# Designing a minibinder against a lipocalin-like protein

The target is a lipocalin-like domain-containing protein from Herpotrichiellaceae.

Target sequence: MAAGAPGSIRSQLIGAWELIEYCAYLPNDESNKIYPMGPDATGIIMYTPDGYMSAQLQTPGQKAFGERSGSKVGHDADWATVGRNYTAYTGAFYLDERGDDKGRPVLMHNMRFSNLPYLRGDHQRRIMKFVDESDGRYLVLSLDDPLKFDGEERLIRVRWRRLPLNQASTPP

Starting binder: MSRYERRMEELYDLMDRRAERAARNRGKISAEDFFDDMFDEFDDLFGDGDDDPEDAADYRLELIRFMFFMAFFGVNFPR

Predicted starting complex, target first:
């Protein structure tokens, strides 16, 4: 098994995490948020002991295909809506636990497969940390630096909450 | 197609053109340059005041959401 040492950042990363928040916020007024996939985006990100990851994110609330035409196959506009509201990528991951020049762990995702053509074959760089809250452990992903827009600087934050171990033999 | 739907399609066309340009120039433009270019073209196409105020707000919000989406997922901008 290629998992990291017990208690290491790598070993704690292994498993499944549920998307709780994806936003760009003002550091001096954290209630001021922009939600690139909407405030109710959902998803799961997973990391395996063998060094691979998969993520899927979805903006909810899209209508069933047939509402417009009665067809479950969908028309071009239906598929465009699906595509605009879904982001998925899968590939190897790499974790530098020593961190960047500020000691922050760096997580790289090789997006070998993606539904978005411009992601395929690229590497996604993330600053990561764990945050413990009263309702569980969070994986928090961000960029190296703030993003400047319209005279303001915003920080991107993606919060993933640890999913419980699931060893059930059958669904509930 | 309603005017709102047609204008939103024009916005998506703008987004596609700028996303493809950013991807071709990966590593050569900053996130701030990408944002400025997107907003400049948006202002050219949507800044004349002809749209209903609520619709205009929707277009602007959608553009801003997309800009931050691209900064996080779409391209590796220089640090």

All structures and outcomes described here are computed predictions, and none has been measured.

## Helix 3 and the target's strands

What does F72T, in the binder's third helix, do?

Computed binding goes up, and this variant becomes the running best. Thr72 gives up the ring's packing against target Arg126, Ser142, Leu143 and Val158, but still touches Tyr22 and Ile156 and keeps its backbone hydrogen bond to Arg126. Target Tyr22 gains hydrogen bonds to the threonine and to the backbone of binder Phe68. Satisfying that tyrosine's hydroxyl plausibly outweighs the lost packing.

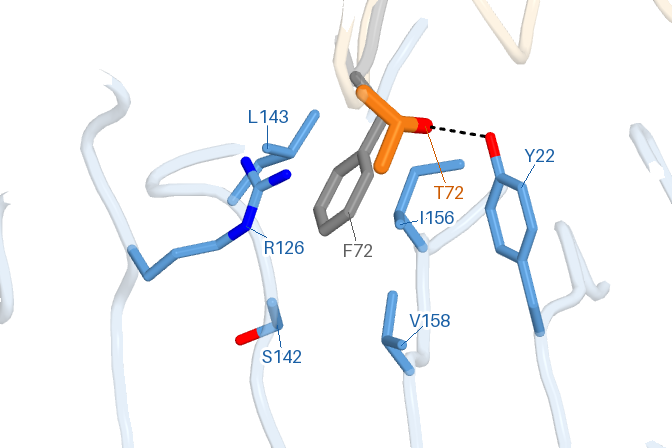
F72T, with the old side chain gray, the new one orange, and target residues including Tyr22, Arg126 and Ile156 blue. Only one of the repeated predictions is pictured each time, with dashes for its possible hydrogen bonds; some don't hold up in repeat predictions, and the text doesn't count them.

How do Y12Q, R26H, M70W and T72F fare together?

The modelled interaction gets much weaker. Binder Gln12 and Trp70 still meet target Arg84 and Tyr118, respectively. In a binder loop, however, His26 loses arginine's salt bridge to target Asp122 and its hydrogen bond to the Tyr118 backbone. Restoring Phe72 undoes the previous gain, and the lost loop contacts probably add to the cost.

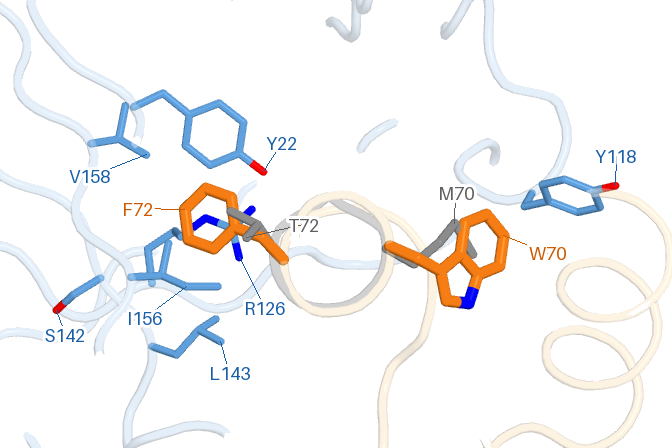
T72F and M70W, with target Tyr22, Tyr118 and Arg126.

What follows from R65K, F68Q, N76K and R79Y?

Computed binding goes down. On helix 3, Lys65 lacks arginine's hydrogen bond to the target Tyr35 backbone, and Gln68 loses contacts including nonpolar target Ile34 and Leu147. In the binder's tail, Lys76 drops the hydrogen bonds to target Asp122 and His123, while Tyr79 cannot form a salt bridge with target Asp144. Any of these losses could contribute.

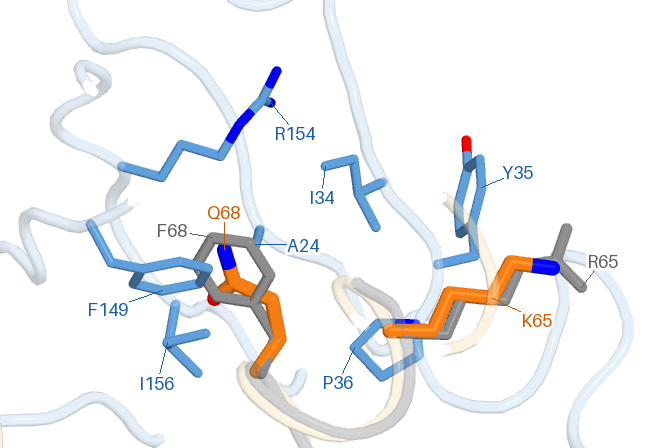
F68Q and R65K beside target Ile34, Tyr35, Pro36 and Phe149.

## Around target Tyr118 and Leu147

Does F66M, on helix 3, change anything?

Yes, the modelled interaction gets weaker. Neither side chain touches the target consistently, so direct contacts do not explain the result. Binder Met70 loses target Tyr118 while other packing appears, which may mean that Phe66 helps position its helix.

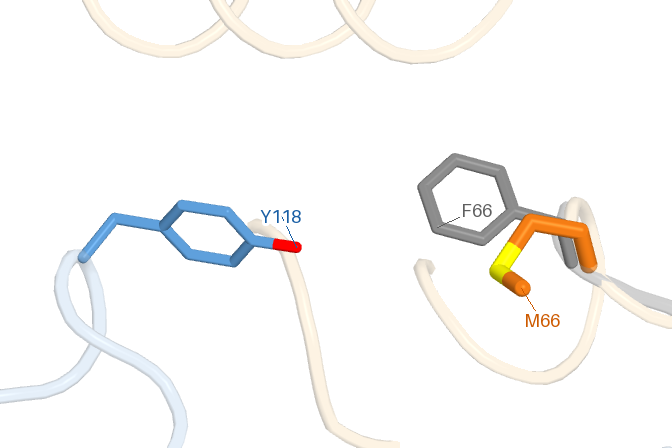
F66M, shown with target Tyr118.

What is the effect of A31Y, on helix 2?

Computed binding stays about level, and the replacement is not kept. Alanine only grazes target Leu147, whereas the larger tyrosine rests against it. Other contacts form too, but binder Glu32 loses target Lys148. Extra contact need not bring a net benefit.

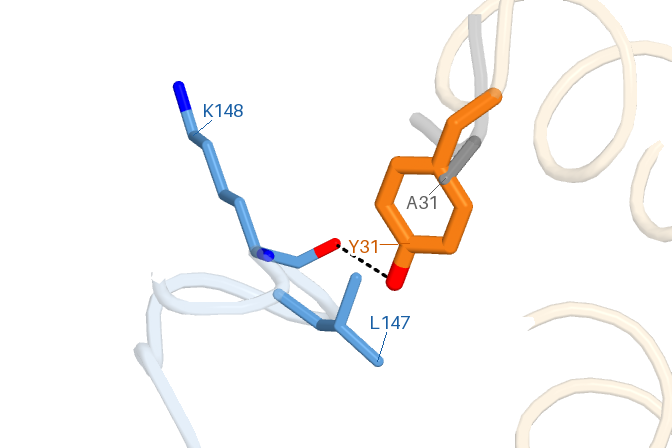
A31Y next to target Leu147 and Lys148.

## The nonpolar face of helix 3

What happens with E32R, F69L, F73Y and N76I?

Computed binding falls sharply, and the binder can no longer be placed reliably. In the running best, Phe69 lies against target Met37, Thr87 and Leu116, and Phe73 against target Tyr22, Leu57 and Tyr89. Removing one ring and adding a hydroxyl to the other may spoil that fit. Ile76 also lacks asparagine's polar group, and Arg32 could repel target Lys148. These remain untested explanations.

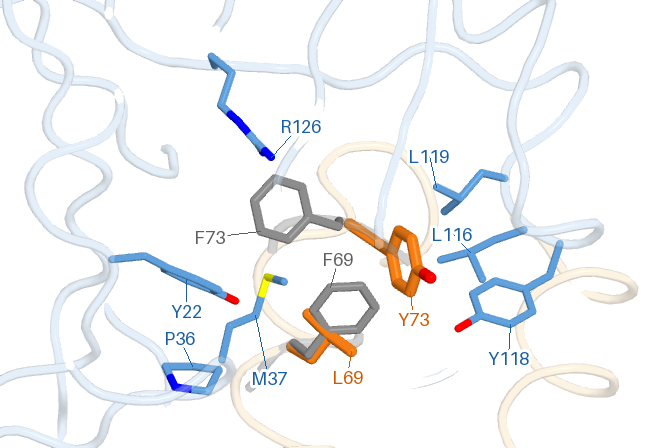
F73Y and F69L laid onto the earlier design's pose, with target Tyr22, Met37 and Leu116.

Where do A31G, F39L, F68W and M70P lead?

They make the modelled interaction far weaker. The binder shifts, and none of the replaced positions holds a lasting contact. Gone are Phe39 against target Phe149, Met70 against target Tyr118, and Phe68's broad patch around target Ile34 and Phe149. Proline and glycine tend to destabilize helices, and tryptophan may be too bulky, but their effects cannot be separated here.

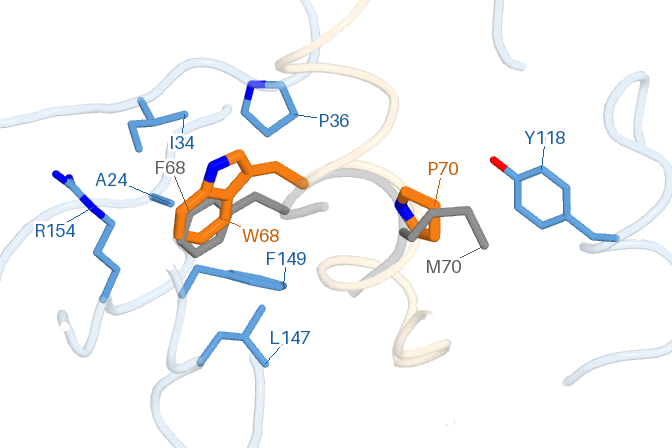
F68W and M70P, with target Ile34, Tyr118 and Phe149.

How does F68R behave on its own?

Computed binding goes down steeply. Binder Arg68 still touches target Ala24, Pro36 and Phe149, and it hydrogen-bonds to the backbones of Leu147 and Glu152. But it stops packing against target Ile34 and Leu147 and brings positive charge close to target Arg154. The new bonds apparently cannot pay for repulsion and for placing a charge in a largely nonpolar site.

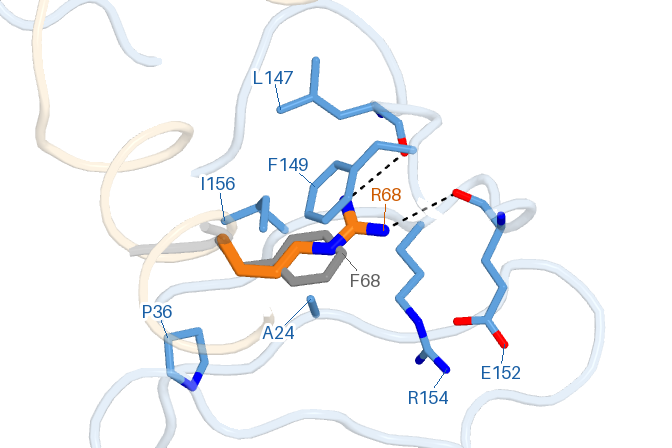
F68R among target Leu147, Phe149, Glu152 and Arg154.

What comes of D48N, M67G, F68I and N76S?

The modelled interaction gets stronger, and all four replacements join F72T in the running best. Binder Ile68 retains target Ala24, Ile34, Pro36 and Phe149 while giving up Tyr22, Leu147 and Arg154, so a smaller hydrophobic side chain seems sufficient. Ser76 keeps a hydrogen bond to target Asp122 but not to His123. Gly67 loses methionine's contact with target Phe149, and binder position 48 has no regular partner before or after. Although binder Phe39 gains target Asp150, contacts are mostly lost, so they neither explain the gain nor single out a replacement.

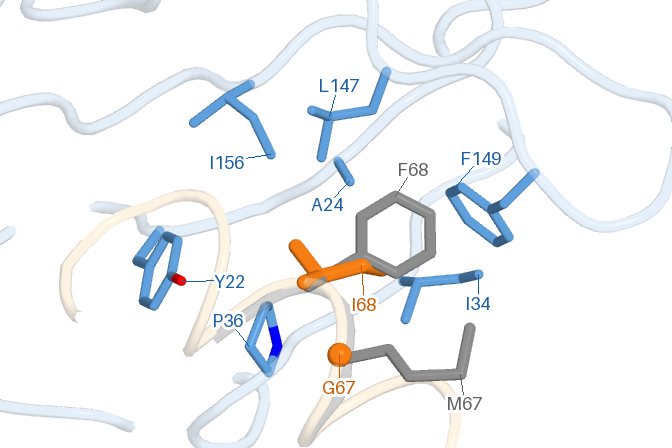
F68I and M67G near target Ala24, Ile34, Pro36 and Phe149.

## The binder's tail and first helix

What does V75P do, just beyond helix 3?

It leaves the modelled interaction essentially unchanged, so Val75 stays. Valine brushes target Asp122, while proline sits against target Tyr118. This loop seems to accommodate proline's restricted backbone without profiting from it.

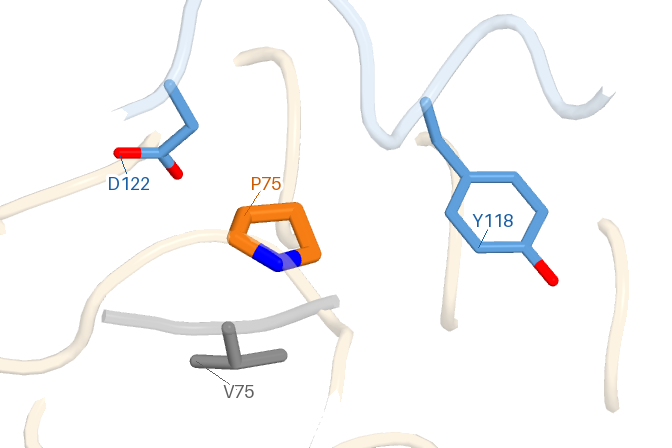
V75P with target Tyr118 and Asp122.

And Y12R, on helix 1?

Computed binding holds roughly steady, and the running best keeps Tyr12. Both side chains lie against target Arg84, although arginine adds a like charge. Water may screen the repulsion here better than at binder position 68.

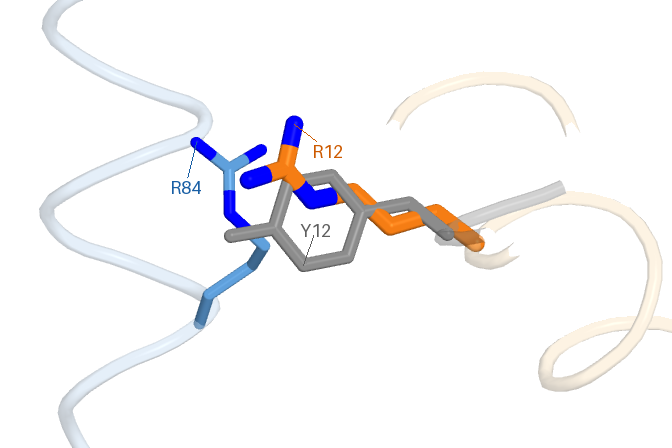
Y12R beside target Arg84.

## Around target Met37 and Asp150

What results from A19T, F35N, R60Y and F69Y?

The modelled interaction becomes much weaker, with no dependable bound arrangement to inspect. Beforehand, binder Ala19 touches target Tyr118, binder Phe35 touches target Phe149, and binder Arg60 pairs with target Asp150. The replacements add bulk, remove an aromatic surface and remove a charge, respectively. Tyr69 may also push a hydroxyl toward nonpolar target Met37 and Leu116. No single cause is isolated.

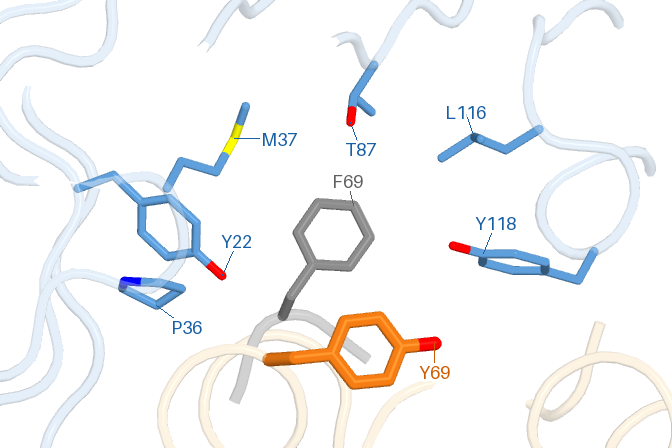
F69Y superimposed on the earlier design's pose, with target Met37, Thr87 and Leu116.

How does a variant with I64R, F69I, A71V and G74L, all on helix 3, compare?

Its computed binding goes down. Arg64 keeps isoleucine's packing and adds salt bridges to target Asp150 and Glu152, though it nears Arg154. Val71 still meets target Leu147, and Leu74 reaches target Leu116 and Leu119. Ile69, however, exchanges target Met37, Thr87 and Leu116 for Pro36 alone. Losing that ring is a plausible cost, though the other replacements may share the blame.

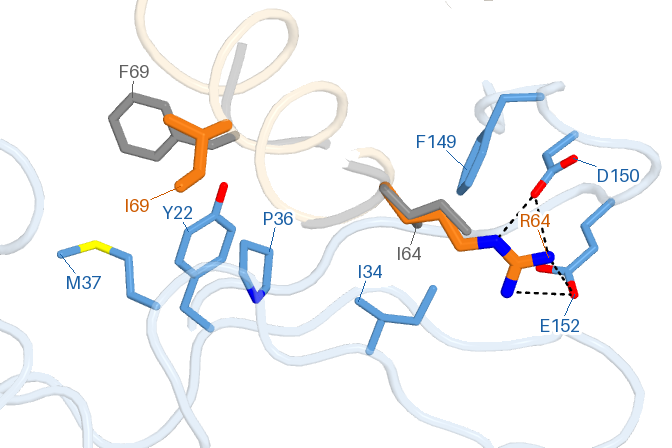
I64R and F69I, with target Pro36, Met37, Asp150 and Glu152.

## Around target Tyr22 and Asp122

What do R26D, F35V, T72E and S76H produce?

Computed binding drops a long way. Binder Glu72 keeps a hydrogen bond to target Tyr22 and gains a salt bridge with Arg126, but stripping water from its charge may be costly. Asp26 loses arginine's links to target Tyr118 and Asp122. Val35 still touches target Phe149, and His76 bonds to target Asp122 through backbone. The charge reversal at binder position 26 is a reasonable, unproven suspect.

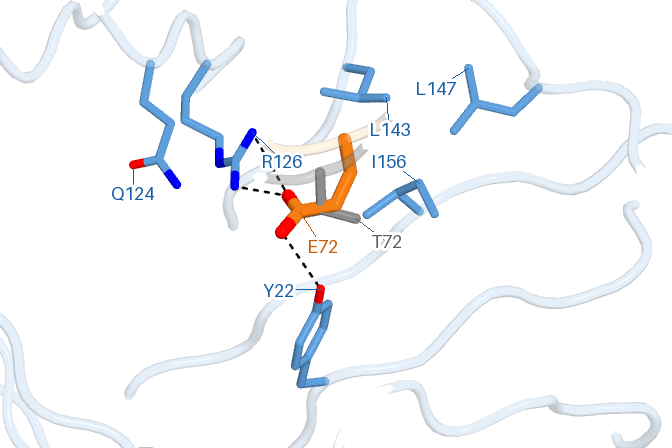
T72E among target Tyr22, Arg126, Leu143 and Ile156.

What is the outcome of R26M, R65L, T72Y and R79Q?

The modelled interaction is far weaker, and the binder's placement becomes uncertain. Met26 cannot make a salt bridge with target Asp122, nor can the Leu65 side chain hydrogen-bond to target Tyr35. Tyr72 may crowd target Tyr22. Gln79 removes a charge near both target Arg125 and Asp144, which could cut either way.

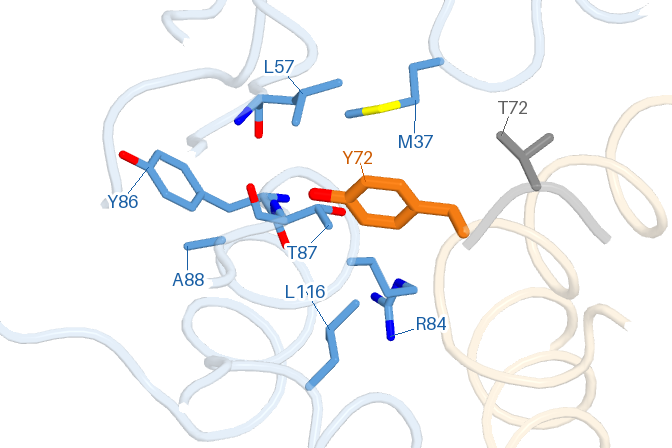
T72Y overlaid on the earlier design's pose, with target Met37, Leu57, Thr87 and Leu116.

## The whole interface

The best design overall carries D48N, M67G, F68I, F72T and N76S. Its computed binding is far stronger than the starting binder's, and its interface is predicted with confidence.

Final binder: MSRYERRMEELYDLMDRRAERAARNRGKISAEDFFDDMFDEFDDLFGNGDDDPEDAADYRLELIRFGIFMATFGVSFPR

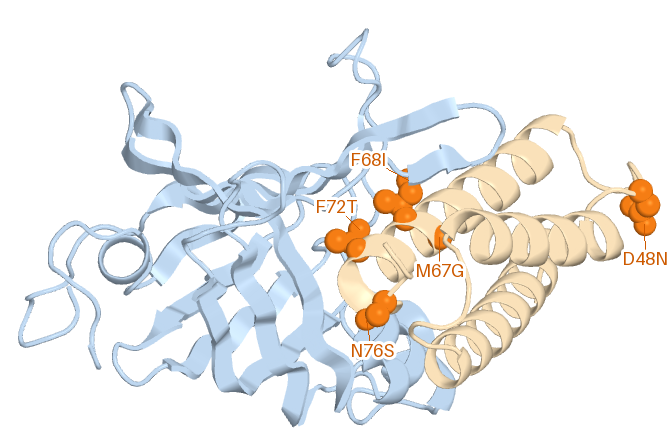
The final complex, with the target pale blue, the binder pale orange, and side chains that differ from the start as orange spheres.

The predictions favor an interface carried by helix 3. The clearest preference is for small, polar threonine at binder position 72, hydrogen-bonded to target Tyr22. Position 68 suits a hydrophobic side chain, isoleucine or phenylalanine, against target Ala24, Ile34, Pro36 and Phe149. Binder Phe66 is favored over methionine despite lacking a direct partner.

Evidence from combined replacements is less certain. It supports keeping binder Phe69 and Phe73 for aromatic packing, Arg65 for the target Tyr35 backbone, and Arg26 with a small polar residue at 76 for target Asp122. Binder positions 12, 31 and 75 tolerate the single replacements tried.

The predictions argue against arginine at binder position 68 and a large ring at 72, and more tentatively against charge at 72, proline within helix 3, and trading nonpolar packing for extra salt bridges.